Substitutions in an antibody Fv modeled against PurS

The starting design was an antibody Fv that found no well-defined position on its target, the phosphoribosylformylglycinamidine synthase subunit PurS from candidate-phyla bacteria. All complexes were computed, and the binding outcomes drawn from them are predictions rather than measurements.

Target: MFKVKIYISLKEGVADPQGITIKNALDSLGYSGVERVRYGKYLQVYLKNSDKKKLQKKIDDMCKKILVNPVIESYEYEIEEVK

Starting design: VH: EVQLQQSGPELVKPGASVKMSCKASGYGLIFAPIHWVKQKPGQGLEWIGYIIIRNGKLKYNEKFKGKATLTSDKSSSTAYMELSSLTSEDSAVYYCARLTPENYWGQGTLVTVSA VL: DIVMTQSPATLSVTPGDRVSLSCRASQSIDELLHWYRQKSHESPRLLIKYADELESGIPSRFSGSGSGSDFTLSINSVEPEDVGVYYCQNNFLFVATFGSGTKLEIK

Predicted complex (target, then binder):
């Protein structure tokens, strides 16, 4: 079985309303020195009985078609074999 | 804009060491494998290894173990490669690159080993 | 480890020709095959990923085919700007393996 760790973030220059809202809240609570907050997604996808040779393209397809908005987000991933 | 910016050319003597850098622009690149590739003048591309800047996870081509040392600095978003015990066979352009799923190449660092 | 073998080493053509470049893997790599072009004094540029997926911004005259161990890059009408060295590359489990390259020249 494979555990796929997927890190999804907004592209540079893209507006980040959730990050801005969190930063404003931190400022209101008195946390000085917060320069920026960047909001993102982290997914763990568990794949049973996967062919190792097909795995990388399968993950790329899933990200491009469903998990990631390719206009505003980028992604990176790691593959870990687990029991 | 996503970029991999490499350090400038190096002229070094045999037996010395050299350390070059690859600065990643774009937050997401610290999660990506950053590959290092050697190209001798007029020759093909030879893979050295990769490193993930965020956590230091790495893998070497066995041919380059003992020759190349990959390190990273997360706070500066920079990958480093050090070449040791330099010989004329180490004279080459060295690229850093992100290969897939998105493709970016640095401009290359020319290393010239000369007595 | 996987060895990538490219043929021919050099290909001399006339503009407008249809050409095919071959890449063979020493073992099955399924579709994990990518094609690059390197022009003189430049970094390599990705053309085709996963054997047959055209990279954004690459002209439609480029196409890729193959699966398993035998792969082909095709240019259906060569233009003078296509001069360079073409590399195939496999990245199974993030290990990058490059072929020896095919130099494309214009007669």
């Amino acid at each position: 079985m494979f555990k796929v760790k997927i890190y999804i973030s907004l592209k540079e220059g893209v507006a980040d309303p959730q990050g801005i809202t969190i930063k404003n809240a931190l400022d209101s609570l008195g946390y000085s020195g917060v320069e920026r907050v960047r909001y993102g997604k982290y997914l763990q996808v568990y794949l049973k009985n996967s062919d190792k040779k097909k795995l990388q393209k399968k993950i790329d397809d899933m990200c491009k078609k469903i998990l990631v908005n390719p206009v505003i987000e980028s992604y990176e991933y790691e593959i870990e074999e687990v029991k | 804009e996503v970029q991999l910016q490499q350090s400038g050319p190096e002229l070094v003597k045999p037996g010395a060491s050299v350390k070059m850098s690859c600065k990643a622009s774009g937050y997401g690149l610290i999660f990506a494998p950053i590959h290092w590739v050697k190209q001798k003048p007029g020759q093909g591309l030879e893979w050295i290894g990769y490193i993930i800047i965020r956590n230091g996870k790495l893998k070497y081509n066995e041919k380059f173990k003992g020759k190349a040392t990959l390190t990273s600095d997360k706070s500066s978003s920079t990958a480093y490669m050090e070449l040791s015990s330099l010989t004329s066979e180490d004279s080459a352009v060295y690229y850093c690159a992100r290969l897939t799923p998105e493709n970016y190449w640095g401009q290359g660092t020319l290393v010239t080993v000369s007595a | 480890d996987i060895v990538m073998t490219q043929s021919p080493a050099t290909l001399s053509v006339t503009p407008g020709d249809r050409v095919s470049l071959s890449c063979r893997a020493s073992q099955s790599i399924d579709e994990l095959l990518h094609w690059y072009r390197q022009k003189s004094h430049e970094s390599p540029r990705l053309l085709i990923k996963y054997a047959d997926e055209l990279e954004s911004g690459i002209p439609s005259r480029f196409s890729g085919s193959g699966s398993g161990s035998d792969f082909t890059l095709s240019i259906n009408s060569v233009e003078p700007e296509d001069v360079g060295v073409y590399y195939c590359q496999n990245n199974f489990l993030f290990v990058a393996t490059f072929g020896s390259g095919t130099k494309l020249e214009i007669k």

Heavy- and light-chain residues carry the prefixes H: and L: and are numbered sequentially along each chain; unprefixed residues belong to the target. Each step modified the incumbent, the best design so far, and was compared with it.

Step 1 changed H:Pro101 to Asn in CDR-H3, where no contacts could yet be assigned. Predicted recognition of the target was better, and the variant became the incumbent. The asparagine lay against Tyr75 on a target strand. Removing proline may have freed the loop to settle there, while also supplying hydrogen-bond donors.

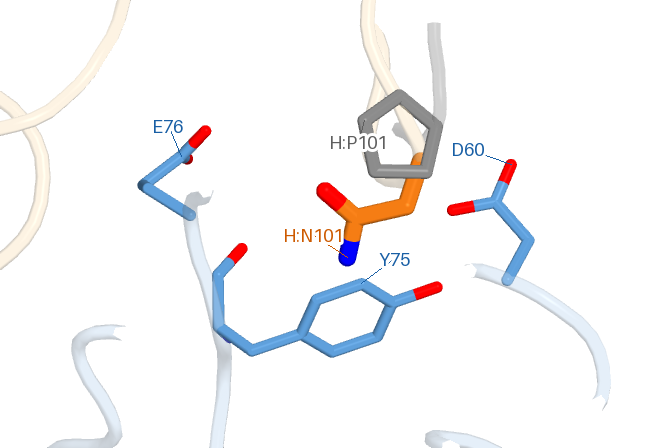
H:Pro101 to Asn near Asp60, Tyr75 and Glu76, with the old side chain gray, the new one orange and target residues blue. Dashes in these pictures mark polar contacts in a single prediction; the text follows the consensus of the predictions, so the two can differ.

Step 2 changed H:Ala32 to Val, H:Arg54 to Val and H:Thr100 to Asp. The alanine had touched Glu76, the threonine had hydrogen-bonded to it, and the arginine had engaged Tyr7 and formed a salt bridge with Glu78. Predicted affinity was far lower, and the incumbent stayed. No reliable pose remained, perhaps because removing a positive charge and adding a negative one suited this acidic strand poorly.

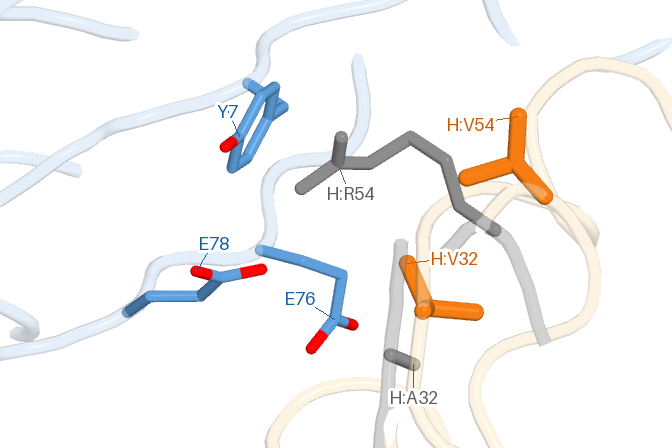
H:Arg54 to Val and H:Ala32 to Val, with Tyr7, Glu76 and Glu78.

Step 3 changed H:Ile30 to Phe and H:Pro33 to Arg, at CDR-H1 positions lacking stable contacts. Modeled binding improved, and both were kept. The arginine hydrogen-bonded to the backbone of Tyr77, while the phenylalanine found no lasting partner. Positive charge near the glutamates plausibly helped, although neither substitution was tested alone.

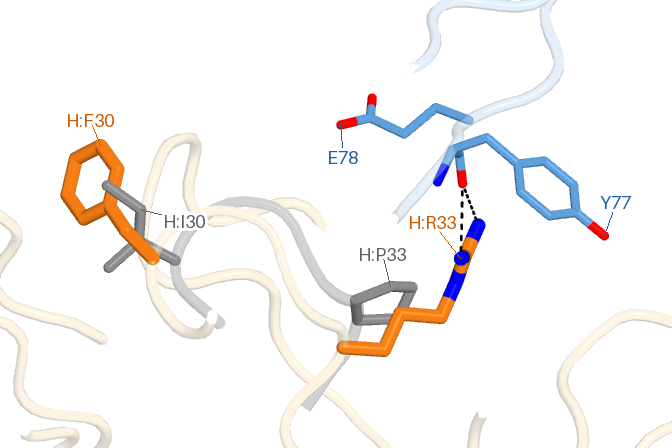
H:Pro33 to Arg and H:Ile30 to Phe, with Tyr77 and Glu78.

Step 4 changed H:Leu29 to Pro, H:Thr100 to Asn and L:Leu93 to Tyr. H:Leu29 had no persistent contact, H:Thr100 hydrogen-bonded to Glu76, and the L:Leu93 backbone bonded to Gln56 on the target helix. Interaction was predicted to be disfavored, and the variant was dropped. The asparagine and tyrosine added hydrogen bonds to the backbones of Tyr75 and Lys52, respectively, but H:Tyr27 and H:Ala32 lost packing. Disturbance of CDR-H1 may have outweighed the new bonds.

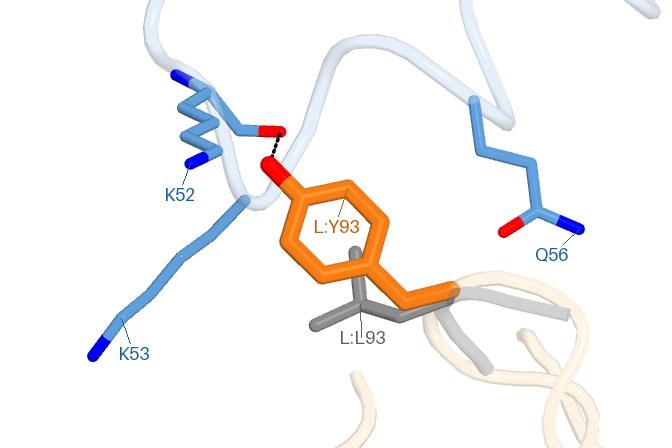
L:Leu93 to Tyr, with Lys52, Lys53 and Gln56.

Step 5 changed H:Gly28 to Ile, H:Phe31 to Asp and H:Ala32 to Pro. The glycine had grazed Ser9 and Glu76, the phenylalanine had rested on Tyr7 and Glu76, and the alanine on Glu76. The variant was predicted to engage the target more tightly and became the incumbent. Positions 31 and 32 now only brushed Glu76, but the H:Ile28 backbone bonded to Arg38, H:Leu29 packed against that residue, and H:Tyr27 reached Leu10. Together, the substitutions seemed to reseat CDR-H1 on a neighboring patch.

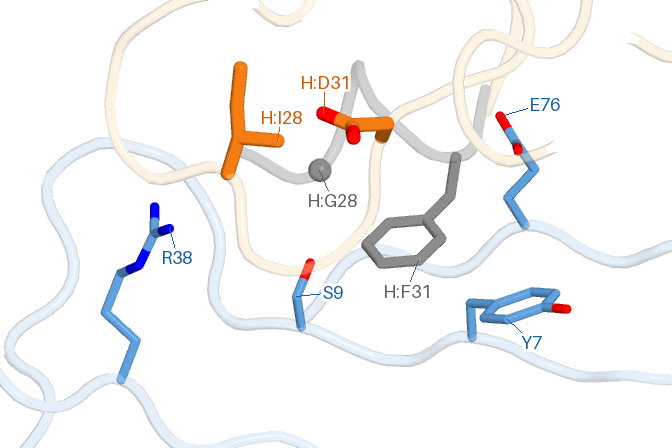
H:Phe31 to Asp and H:Gly28 to Ile, with Tyr7, Ser9, Arg38 and Glu76.

Step 6 changed H:Asp31, marginally touching Glu76, to Phe, and L:Leu93, contacting Lys52 and Gln56, to Tyr. Computed binding came out weaker, and neither was kept. The tyrosine again bonded to the Lys52 backbone, but the phenylalanine made no stable contact. Loss of the H:Arg54 salt bridge with Glu76 and the H:Glu102 bond to the Glu12 backbone may explain the decline.

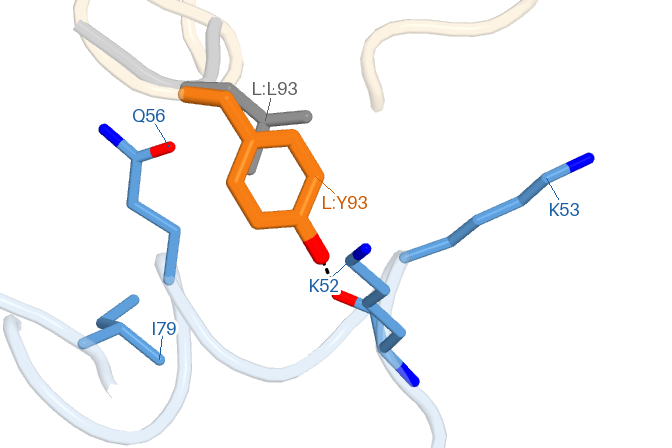
L:Leu93 to Tyr, with Lys52, Lys53, Gln56 and Ile79.

Step 7 changed H:Ile28 to Pro, H:Asp31 to Phe and H:Pro32 to Ser. The isoleucine backbone had bonded to Arg38, and the other two had skimmed Glu76. Predicted recognition was much poorer, and the incumbent stood. In a shifted pose, the proline met Ser74, the phenylalanine covered Tyr7 and Glu76, and the serine bonded to Glu76. These gains apparently could not replace the Arg38 bond and the packing of H:Tyr27 on Leu10 and Arg38.

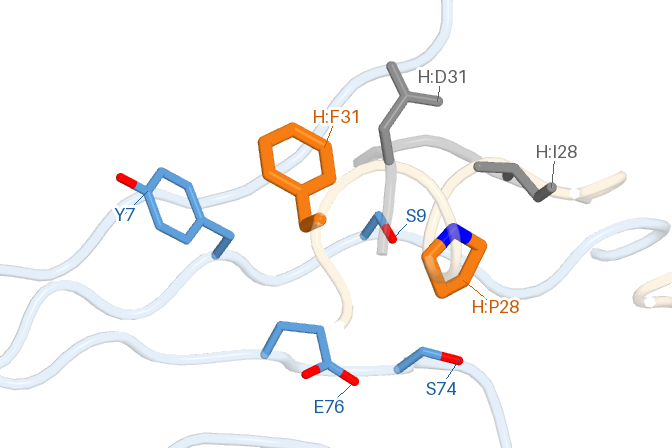
H:Ile28 to Pro and H:Asp31 to Phe near Tyr7, Ser9, Ser74 and Glu76, with the old binder superposed on the new pose.

Step 8 changed H:Leu29 to Pro, H:Arg33 to Lys and L:Asn91 to Tyr. The leucine had packed on Ser9, Arg38 and Gly40, the arginine had hydrogen-bonded to Glu76 and Tyr77, and the asparagine backbone to Gln56. Affinity appeared far lower in the model, and the variant was discarded. The lysine paired with Glu76 and the tyrosine preserved the Gln56 bond, but the pose moved and the proline retained only Ser9. Its compact ring probably could not fill the leucine's place.

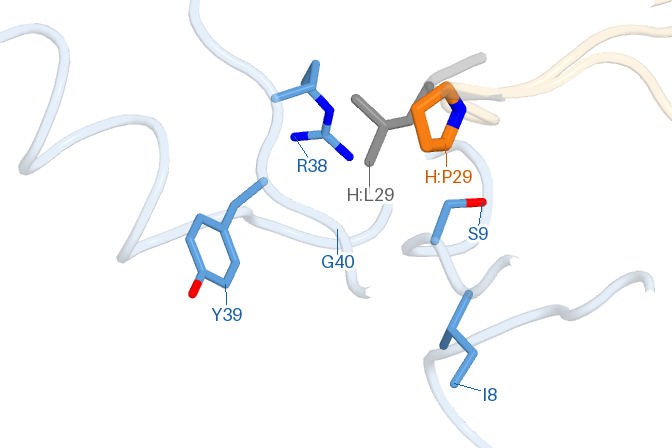
H:Leu29 to Pro, with Ile8, Ser9, Arg38, Tyr39 and Gly40.

Step 9 changed H:Arg33, bonded to Glu76 and Tyr77, to Phe; H:Ile52, against Glu78, to Met; and L:Leu32, against Gln56, to Pro. Predicted binding was greatly reduced, and none was retained. The methionine and proline kept the same partners, but the phenylalanine, which packed on Glu76, could not supply the side-chain bond to Tyr77. That loss may have contributed to the accompanying shift in pose.

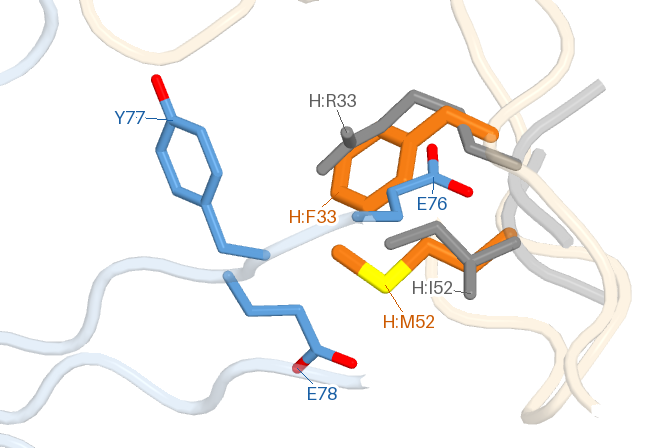
H:Arg33 to Phe and H:Ile52 to Met, with Glu76, Tyr77 and Glu78.

Step 10 changed H:Leu29, seated on Ser9, Arg38 and Gly40, to Pro, and H:Asp31, at the edge of Glu76, to Phe. Interaction was predicted to be strongly disfavored, leaving the incumbent in place. The proline scarcely reached Ser9, the phenylalanine lacked a partner, and H:Phe30 left Lys41. The larger decline than in step 6, which shared H:Phe31, suggested that the leucine's packing mattered.

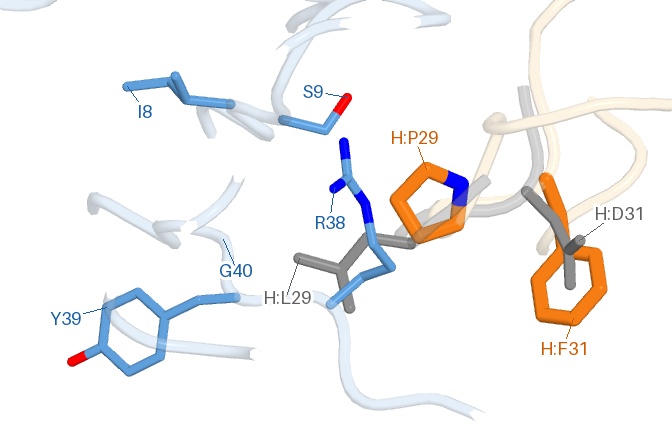
H:Leu29 to Pro and H:Asp31 to Phe, with Ile8, Ser9, Arg38, Tyr39 and Gly40.

Step 11 changed H:Glu102 to Asp; the glutamate had lain against Lys11 and bonded to the Glu12 backbone. The variant was predicted to engage the target about as tightly as the incumbent, which was retained. Aspartate kept both contacts and also touched Ser74, so this target loop seemed to accept either length of acidic side chain.

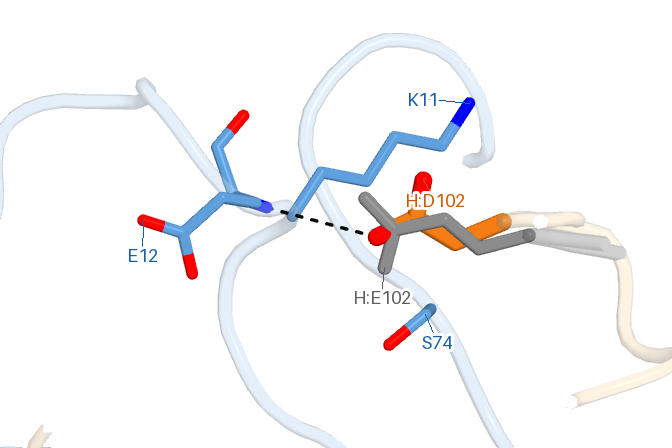
H:Glu102 to Asp, with Lys11, Glu12 and Ser74.

Step 12 changed H:Leu29 to Gly, H:Arg98 to Ser and H:Asn101 to Trp. The leucine had occupied the Arg38 patch, the arginine had brushed Ser74, and the asparagine had bonded to the backbones of Glu73 and Tyr75. Computed binding came out much weaker, and the variant was set aside. In an altered pose, glycine hardly touched Ser9, serine made no lasting contact, and tryptophan lay against Asp60, Lys64 and Tyr75. Its bulk apparently did not compensate for the lost hydrogen bonds and leucine packing.

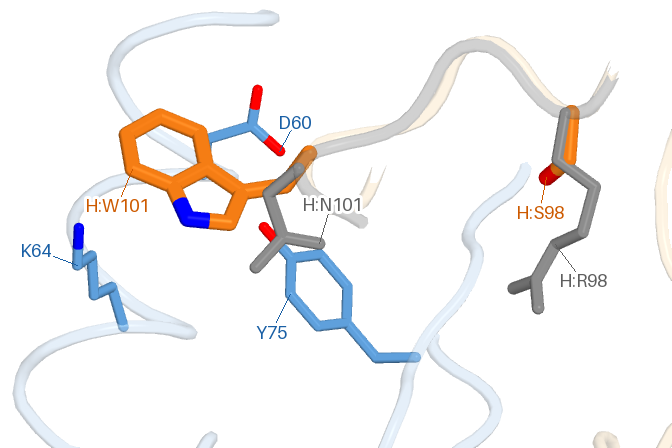
H:Asn101 to Trp and H:Arg98 to Ser near Asp60, Lys64 and Tyr75, with the old binder superposed on the new pose.

Step 13 changed H:Arg54 to His in CDR-H2, where the arginine had packed on Tyr7 and formed salt bridges with Glu76 and Glu78. Predicted recognition was poorer, and the arginine was kept. Histidine still touched Tyr7 but lost both bridges, probably because it is shorter and mostly uncharged. H:Arg33 took up a bridge to Glu76, while H:Tyr27 lost packing.

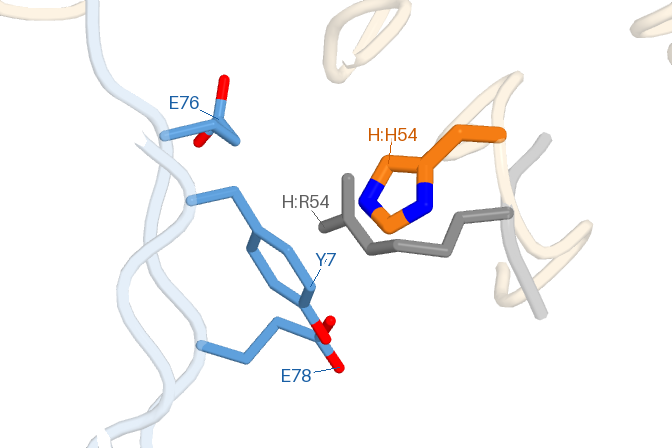
H:Arg54 to His, with Tyr7, Glu76 and Glu78.

Step 14 changed H:Pro32, which grazed Glu76, to Ser, and H:Thr100, which packed against it, to Asn. Predicted affinity was far lower, and both were rejected. The serine remained peripheral and the asparagine added a bond to Glu76, yet H:Tyr27 left Leu10 and H:Leu29 left Arg38. The proline may have helped hold CDR-H1 in shape, though its role was not isolated.

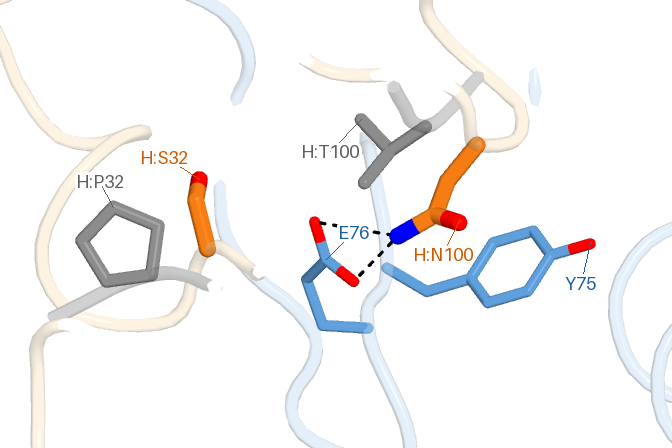
H:Thr100 to Asn and H:Pro32 to Ser, with Tyr75 and Glu76.

Step 15 changed H:Gly26, lightly touching Glu12 and Arg38, to Lys, and H:Arg98, lightly touching Ser74, to Leu. Modeled binding fell sharply, and the incumbent remained. The lysine packed on Glu12, the leucine had no stable contact, and CDR-H1 again lost packing on Leu10 and Arg38. Either original residue may have supported loop shape, since their slight direct contacts did not explain the drop.

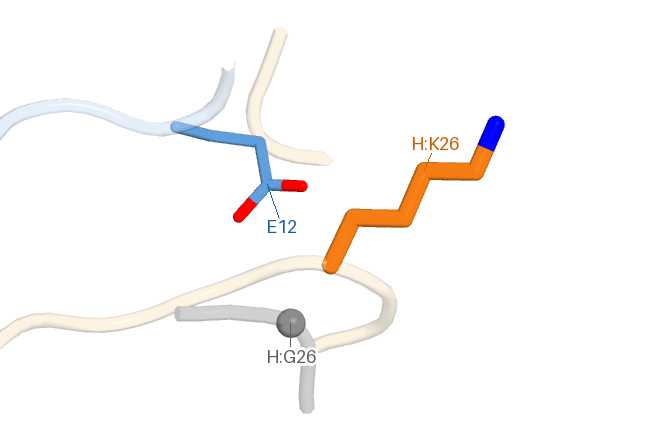
H:Gly26 to Lys, with Glu12.

The best design was that of step 5, carrying H:Ile28, H:Phe30, H:Asp31, H:Pro32, H:Arg33 and H:Asn101. It was predicted to bind far better than the start, with moderate confidence in its interface.

Final design: VH: EVQLQQSGPELVKPGASVKMSCKASGYILFDPRIHWVKQKPGQGLEWIGYIIIRNGKLKYNEKFKGKATLTSDKSSSTAYMELSSLTSEDSAVYYCARLTNENYWGQGTLVTVSA VL: DIVMTQSPATLSVTPGDRVSLSCRASQSIDELLHWYRQKSHESPRLLIKYADELESGIPSRFSGSGSGSDFTLSINSVEPEDVGVYYCQNNFLFVATFGSGTKLEIK

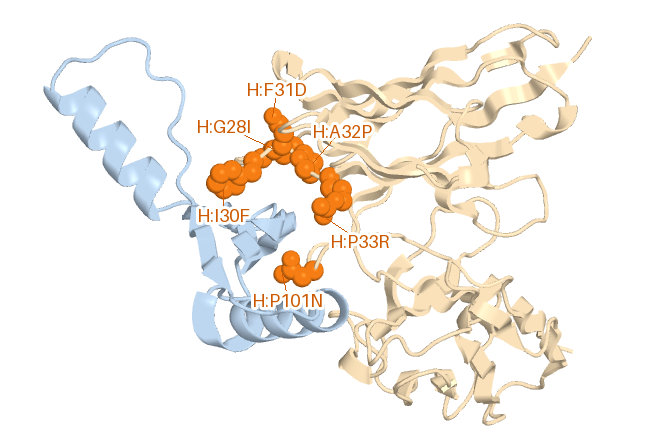
The final complex, with the target pale blue, the binder pale orange and side chains differing from the start as orange spheres.

Overall, the predictions favored long, positive side chains facing the strand from Glu76 to Glu80: H:Arg54 and H:Lys57 for salt bridges, and H:Arg33 for the Tyr77 backbone. They favored a small polar amide at H:101, bonding to the Glu73 and Tyr75 backbones, and either acidic residue at H:102 beside Lys11. Aromatic and aliphatic side chains suited the adjoining patch, with H:Tyr27 on Leu10 and Arg38, H:Leu29 on Ser9, Arg38 and Gly40, and H:Phe30 on Tyr7, Ile8 and Lys41. The light chain covered the helix, packing around Gln56 and pairing L:Glu31 with Lys57 and L:Glu53 with Lys64, although those pairs were never varied.

The predictions argued against removing the charge at H:54 and, from combined substitutions only, against proline or glycine at H:29, phenylalanine at H:31, and replacing H:Pro32, H:Arg33, H:Arg98 or H:Thr100. New local contacts generally did not pay when CDR-H1 lost its seat on Leu10 and Arg38.